Binder edits at the surface of yeast YLR179C

The target is YLR179C, an uncharacterized protein from Saccharomyces cerevisiae. The site consists mostly of loops, including the C-terminal tail.

Target sequence: MSSAIVAKLNKEDIIKDTVKDLAFEILGELSVSYVDSDDIKLGNPMPMEATQAAPTIKFTPFDKSQLSAEDKLALLMTDPDAPSRTEHKWSEVCHYIITDIPVEYGPGGDIAISGKGVVRNNYIGPGPPKNSGYHRYVFFLCKQPKGADSSTFTKVENIISWGYGTPGAGAYDYIKENNLQLVGANYYMVENTTVDFNYDM

Starting design, an 80-residue minibinder: MKKKEASNKKATLVASFSSENGERQFNVFKVEGSSEIQLQIFDEEKFEFNLYVMETDEPIEDILEFLKKHTTEEIIEKYS

Computed backbone of the complex, before any changes:
């Protein structure tokens, strides 16, 4: 289970481009679903319109013993491909940050991620530039350090380069700076091929 | 008009374009069943990307024409 997820993330360079040299272990399945859509499946394309409403996000650990009731989780969403896969001057774009998500299991053995915790950065749906190709939209679930005061976590006020001021800075820097432990990931791809005016109303 | 959490309702992309001077890029969405317009503005001058929400009865063509010609601040002021 874990090795298949890691292999898929490697296939599209998610590990190389966004996780880099962080130590990590995938501890479960991070489920992301949008209204009237099936769950995303590690790198599937999604229509830009379908991703504008905030998604339902859940986490199903492979082994519950690796999370304790005292743990808190953080969700991050990032686009490393701004303005494109080959030009990164606006990368990474921060699309979502939730912290202090409690480890509480629902009837299916999953943990609700969306709708829990403290939203630090509101969800902003994918908005890739026209004709820039597919952008990867990557979700990371992290375990917070035991006893951490999340009010001291980095504030991301400008979502371009996560406010770090350096092209390419993003989720890696946030995870490292705040001592987060990466435990789950998922992603999908979106492109924008619309004409200037798509009047169908 | 202000930065806002995205709605759980479906949205339709009605336009995607640049301002006349090229300094702003827009994605304009209409929310199903409401007068709500969701506006993504990438402002290249300020190096910012934000989601704004506005409600208006203006025809979409008039909205788009205004967006093409005005700064992010002017857009916020008009639709606040």
């Amino acid at each position: 289970m874990s090795s298949a997820i890691v292999a898929k993330l490697n296939k599209e360079d998610i590990i190389k481009d966004t996780v880099k040299d962080l130590a990590f272990e995938i501890l479960g399945e991070l489920s992301v679903s949008y209204v009237d859509s099936d769950d995303i499946k590690l790198g599937n394309p999604m229509p830009m319109e379908a991703t504008q409403a905030a998604p339902t996000i859940k986490f199903t650990p492979f082994d519950k013993s690796q999370l304790s009731a005292e743990d808190k989780l953080a969700l991050l969403m990032t686009d490393p491909d701004a303005p494109s896969r080959t030009e990164h001057k606006w990368s990474e774009v921060c699309h979502y940050i939730i912290t202090d998500i409690p480890v509480e299991y629902g009837p299916g053995g999953d943990i609700a991620i969306s709708g829990k915790g403290v939203v630090r950065n509101n969800y902003i749906g994918p908005g890739p530039p026209k004709n820039s190709g597919y952008h990867r939209y990557v979700f990371f679930l992290c375990k917070q350090p035991k006893g951490a005061d999340s009010s001291t976590f980095t504030k991301v006020e400008n979502i371009i380069s996560w406010g770090y001021g350096t092209p390419g800075a993003g989720a890696y820097d946030y995870i490292k700076e705040n001592n987060l432990q990466l435990v789950g990931a998922n992603y999908y791809m979106v492109e924008n091929t619309t004409v200037d005016f798509n009047y169908d109303m | 008009m202000k930065k806002k959490e995205a709605s759980n309702k479906k949205a339709t992309l009605v336009a995607s374009f640049s301002s006349e001077n090229g300094e702003r890029q827009f994605n304009v969405f209409k929310v199903e069943g409401s007068s709500e317009i969701q506006l993504q503005i990438f402002d290249e001058e300020k190096f910012e990307f934000n989601l704004y929400v506005m409600e208006t009865d203006e025809p979409i063509e008039d909205i788009l024409e205004f967006l093409k010609k005005h700064t992010t601040e002017e857009i916020i002021e008009k639709y606040s």

All structures and binding effects here are computed rather than measured, and may be mistaken.

The binder initially presents a four-stranded sheet to the site. Its first two strands meet target M48, E49, Q52 and the tail, while the other two reach W90, I124 and N158 to I160. A binder helix lies against target F197 and Y199. Each candidate is made from, and compared with, the working design, meaning the best so far.

1. F42→M, in strand 3, ranks higher and becomes the working design. Both side chains rest against target W90 and I160, but flexible methionine may fit there more easily than a rigid ring. Nearby, binder E44 gains a salt bridge to target K89.

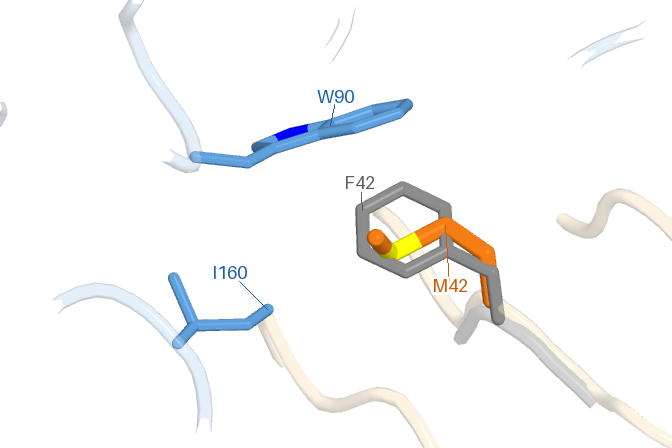
F42→M beside target W90 and I160, with the old side chain gray, the new one orange and target residues blue. Only one of the repeated predictions is pictured each time, with dashes for its possible hydrogen bonds; the text follows the consensus of the predictions, so the two can differ.

2. E5→S, Q40→K, F47→N and E48→N give a large predicted loss and are discarded. The candidate cannot be placed reliably, so its contacts are unknown. Previously, binder Q40 hydrogen-bonded to target Q52 and the G125 backbone, and binder F47 covered target W90 and I160. Disturbing either patch could contribute.

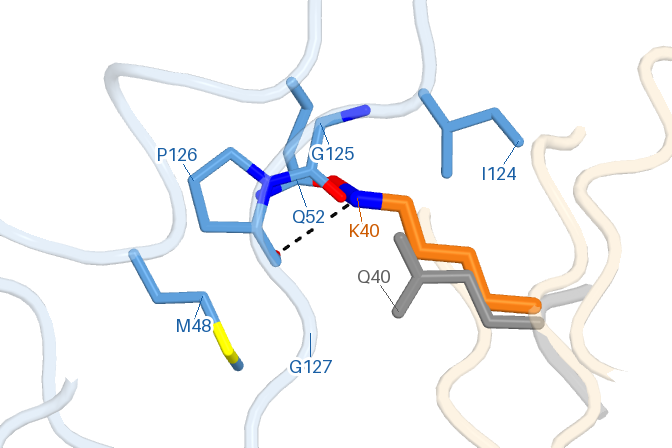
Q40→K near target Q52, G125 and P126.

3. With the loop edit E44→M, the candidate ranks lower and is dropped. Methionine still touches target W90 but cannot form the salt bridge to K89, suggesting that the negative charge is useful. The salt bridge from binder K10 to target D36 also disappears.

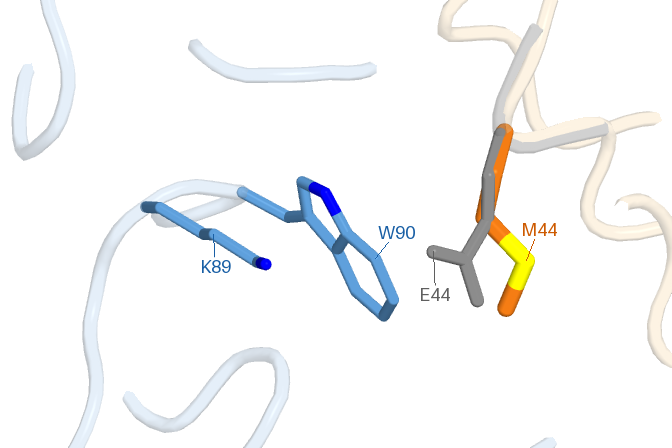
E44→M beside target K89 and W90.

4. The candidate with S16→K, F17→Y, Q40→T and E61→N is expected to be a much weaker binder and is not kept. Its placement is uncertain. Lysine may be too long to replace the hydrogen bond from binder S16 to target N192, and threonine too short to reach target Q52 and G125, but neither effect is isolated.

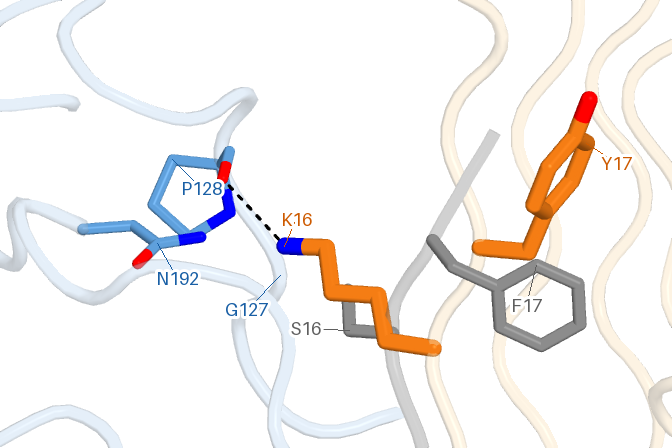
S16→K and F17→Y near target G127, P128 and N192, with the old binder laid onto the new pose.

5. A11→M, L39→I and E65→K bring a slight predicted gain, and all are carried forward. In strand 1, alanine only grazed target E49 and Q52, whereas the longer methionine lies against Q52 and A53. The other two positions make no lasting target contact before or after. Added packing is a plausible cause, though the edits are not tested separately.

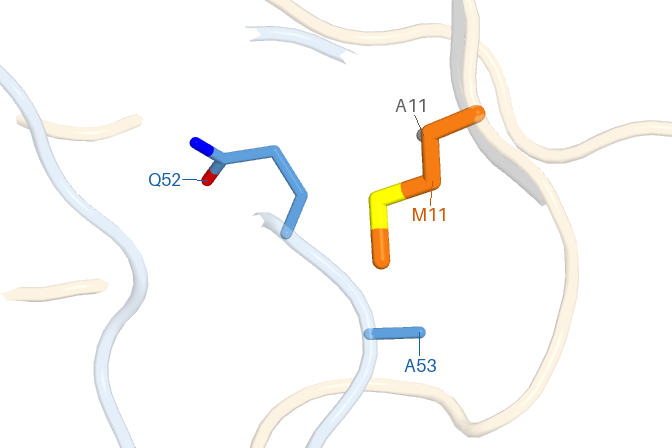
A11→M beside target Q52 and A53.

6. Combining F17→L, M42→F, E48→L and F49→M ranks far lower, so the working design stands. Binder position 17 loses target F197, position 42 loses I160, and position 49 gives up V93, I124 and I160 while keeping I159 and adding G127. Binder F47 also loses its backbone hydrogen bond to target N158. Poorer coverage around target I160 may underlie the result.

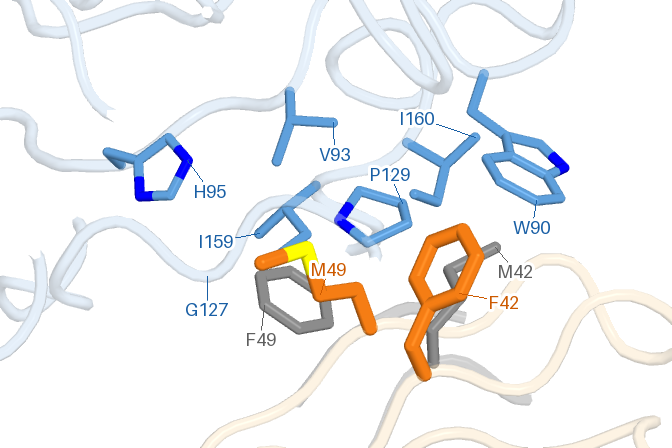
F49→M and M42→F among target W90, V93, G127, I159 and I160.

7. D57→E leaves the ranking essentially unchanged and is not adopted. Neither acidic side chain at this loop position holds a contact with the target.

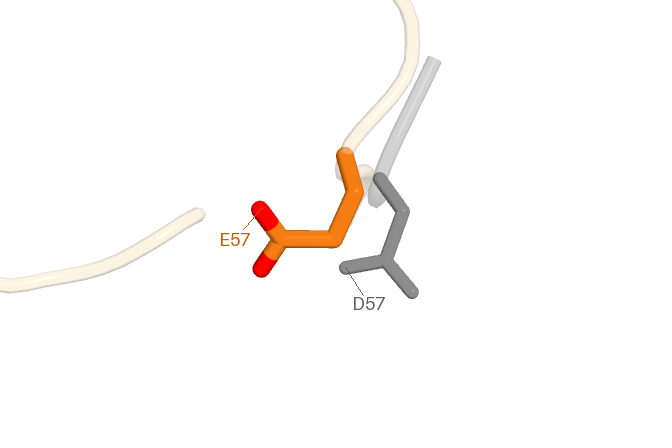
D57→E, with no target residue close enough to be drawn.

8. F17→L, K46→L, F47→W and I60→L yield what is expected to be a stronger binder, the new working design. In strand 4, tryptophan keeps the contacts with target W90 and I160 and the backbone hydrogen bond to N158, and its larger ring also reaches K89. None of the new leucines steadily touches the target, and position 17 gives up target F197. The wider ring may help, but the gain belongs to the set.

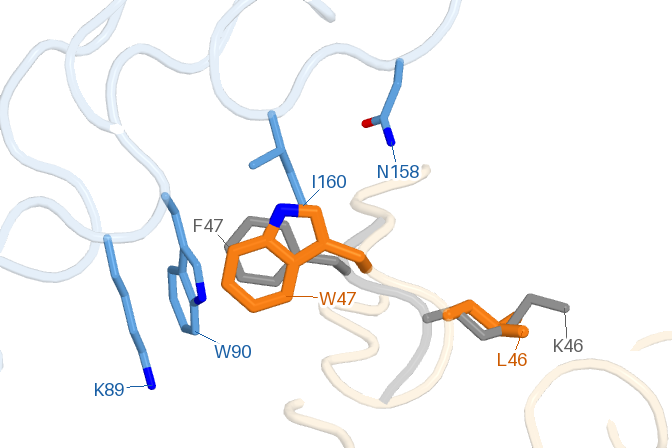
F47→W and K46→L near target K89, W90, N158 and I160.

9. F49→M, in strand 4, ranks about level, and phenylalanine stays. Methionine retains target V93 and I159 and exchanges I124 for W90 and I160. In this setting, the hydrophobic patch appears to accept either side chain.

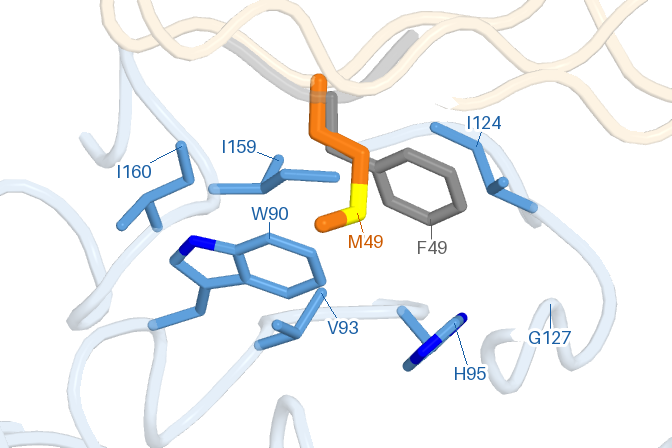
F49→M among target W90, V93, I124, I159 and I160.

10. M42→F, W47→F and F49→M together produce a large predicted loss and are set aside. Binder F42 still meets target W90 and I160, but M49 retains only target I159. Target K89 loses both its packing with binder position 47 and its salt bridge to binder E44. Since F49→M alone is neutral, the two returns to phenylalanine, or their combination with it, probably explain the loss.

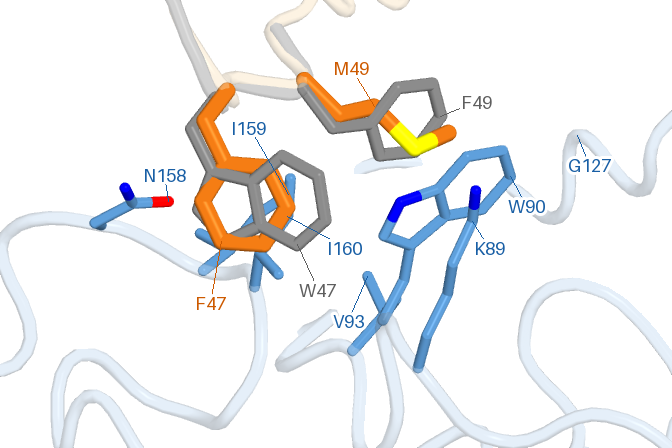
W47→F and F49→M near target K89, W90, V93 and I159.

11. With L13→T, S34→T, Q40→R and D43→K, the candidate ranks far lower and is rejected. No dependable bound arrangement emerges. Binder S34 and D43 had no stable target contacts, which points tentatively to the other edits. Threonine offers less nonpolar surface to target M48 and E49, and arginine adds length and charge where glutamine bonded to target Q52 and the G125 and P126 backbone.

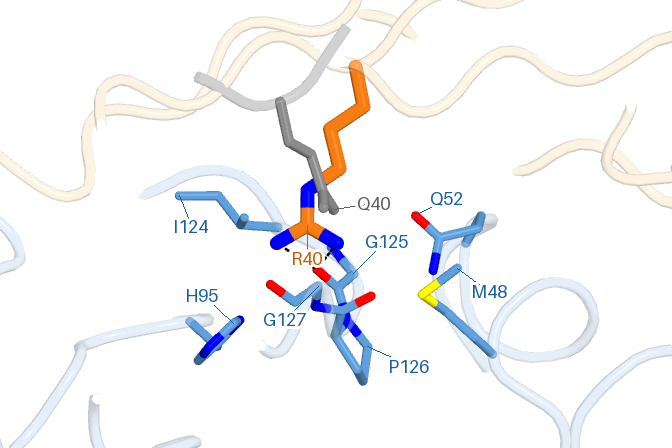
Q40→R near target Q52, G125 and P126.

12. W47→L gives no clear predicted gain or loss, so tryptophan remains. Leucine preserves the contacts with target W90 and I160 and the backbone bond to N158. Packing against target K89 disappears, as does its salt bridge to binder E44, so neither seems essential here.

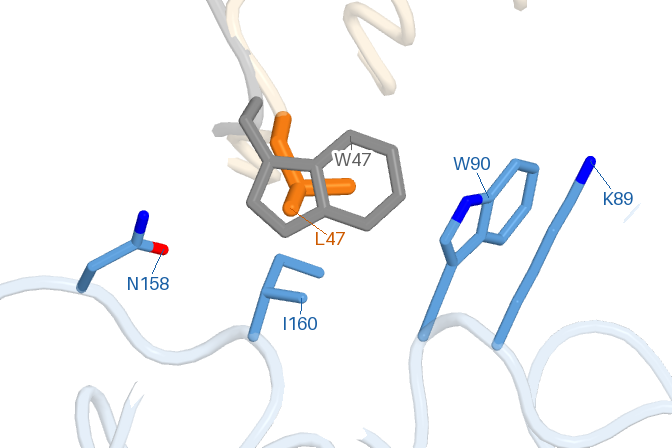
W47→L beside target K89, W90, N158 and I160.

13. The helix edit E61→Y ranks about the same and is not retained. Both residues lie against target Y199, and an aromatic partner offers no evident advantage over glutamate.

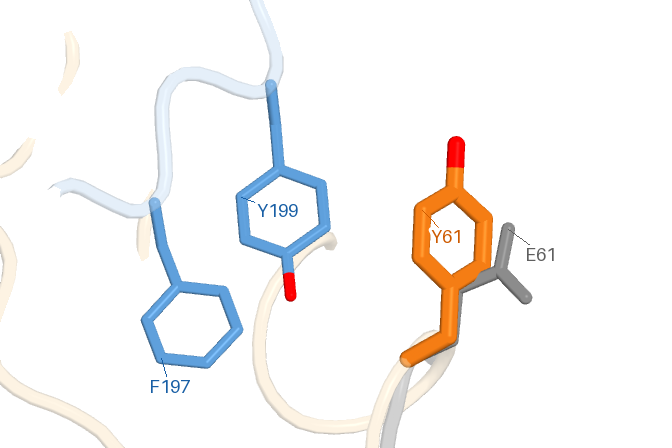
E61→Y beside target F197 and Y199.

14. K68→I, also in the helix, is expected to leave binding about the same and is not taken up. Isoleucine touches target Y199 as lysine does, suggesting that this contact does not require a charge.

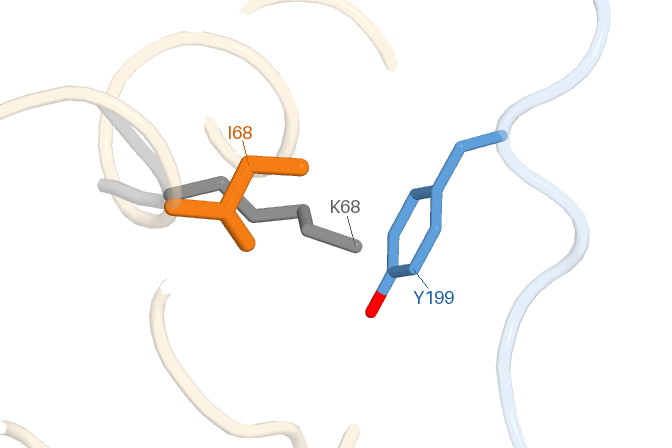
K68→I beside target Y199.

15. W47→H ranks on a par with the working design, which is kept. Histidine maintains the backbone hydrogen bond to target N158 and contact with I160, but loses K89 and W90. Together with the leucine result, this suggests that a large ring is optional here.

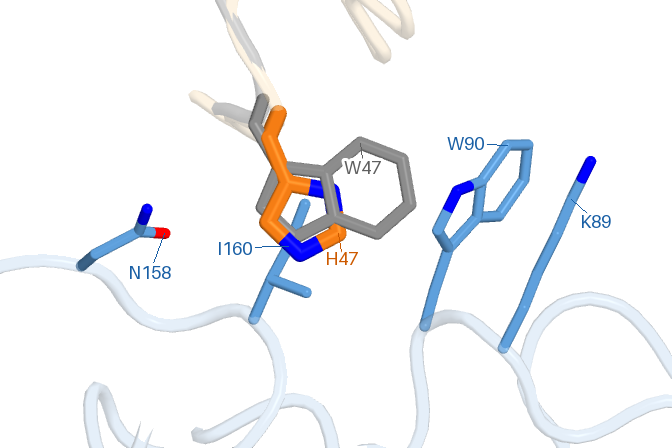
W47→H beside target K89, W90, N158 and I160.

16. F29→L, in strand 2, brings a predicted loss and is discarded. Leucine still touches target Q52, but binder F49 and L51 both lose target I124. The ring may help position the neighbouring strands against the target, an indirect role that leucine fills less well.

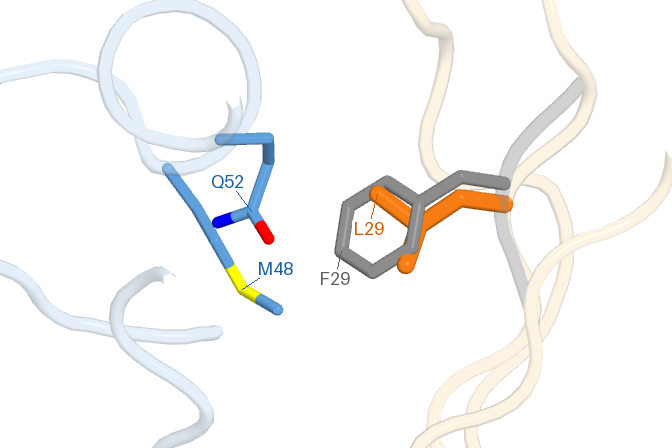
F29→L beside target M48 and Q52.

17. L13→E, E48→V, F49→G and E58→V are expected to make a much weaker binder and are not carried forward. The binder shifts on the target. Glycine only brushes target I124, where phenylalanine covered V93, I124 and I159, and binder M42 loses target W90 and I160. Binder E13 forms hydrogen bonds with target E49 and T194, but these apparently cannot offset the lost hydrophobic contact. No single edit is isolated as the cause.

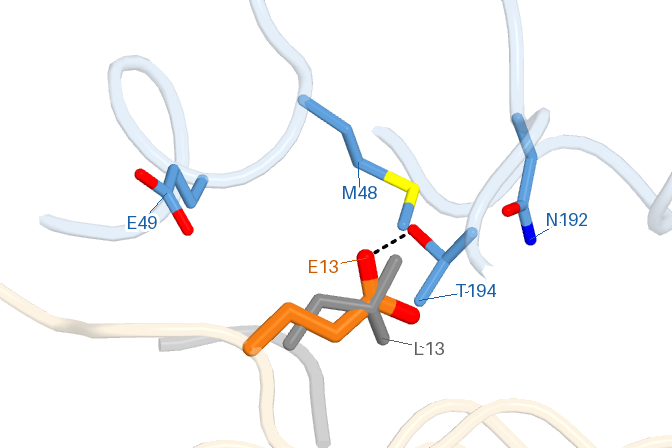
L13→E among target M48, E49, N192 and T194.

18. Q40→R, M42→F and W47→F rank far lower, leaving the working design in place. Arginine bonds to target Q52 and the G125 backbone but misses P126. Binder F42 trades target I160 for V93, and binder F47 loses target K89 and the backbone bond to N158. These disturbances may add up.

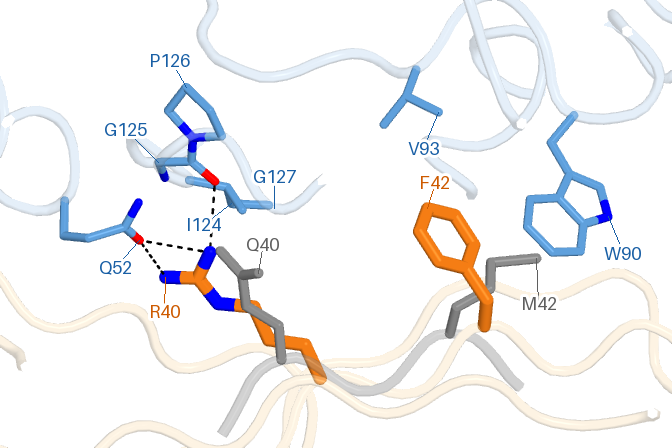
Q40→R and M42→F near target Q52, W90, V93, G125 and P126.

The best design overall is candidate 8, which ranks far higher than the start and has a confidently predicted interface. It carries A11→M, F17→L, L39→I, F42→M, K46→L, F47→W, I60→L and E65→K.

Final sequence: MKKKEASNKKMTLVASLSSENGERQFNVFKVEGSSEIQIQIMDEELWEFNLYVMETDEPLEDILKFLKKHTTEEIIEKYS

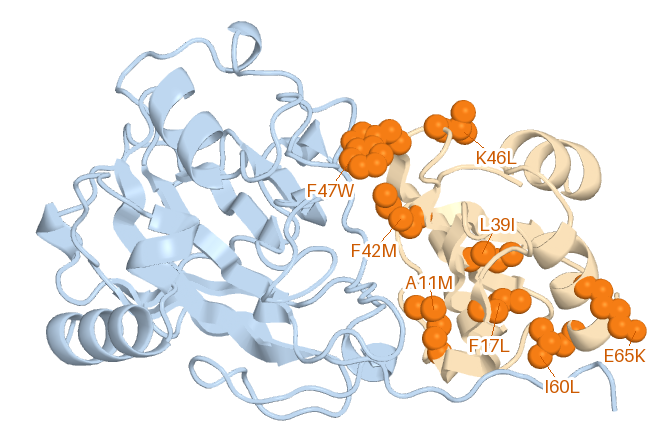
The whole final complex, with the target pale blue, the binder pale orange and side chains that differ from the start as orange spheres.

The predictions favor a binder sheet that covers target W90, V93, I124, I159 and I160 with hydrophobic side chains. Methionine is preferred to phenylalanine at binder position 42, and phenylalanine to leucine at 29. Position 49 suits phenylalanine or, as a lone edit, methionine. Position 47 accepts tryptophan, leucine or histidine, each touching target I160 and keeping the backbone bond to N158.

Around this core, the favored design has binder E44 near target K89, binder Q40 bonding to target Q52, G125 and P126, and binder S16 and N27 bonding to target N192. Binder M11 and L13 cover target Q52, M48 and E49. Support for positions 11, 13, 16 and 40 comes only from combined edits, and position 27 is untested. Helix positions 61 and 68, against target Y199, tolerate the substitutions tried.

The predictions disfavor methionine at binder position 44, along with combinations that replace Q40, restore F42, make position 13 polar or remove the side chain at 49.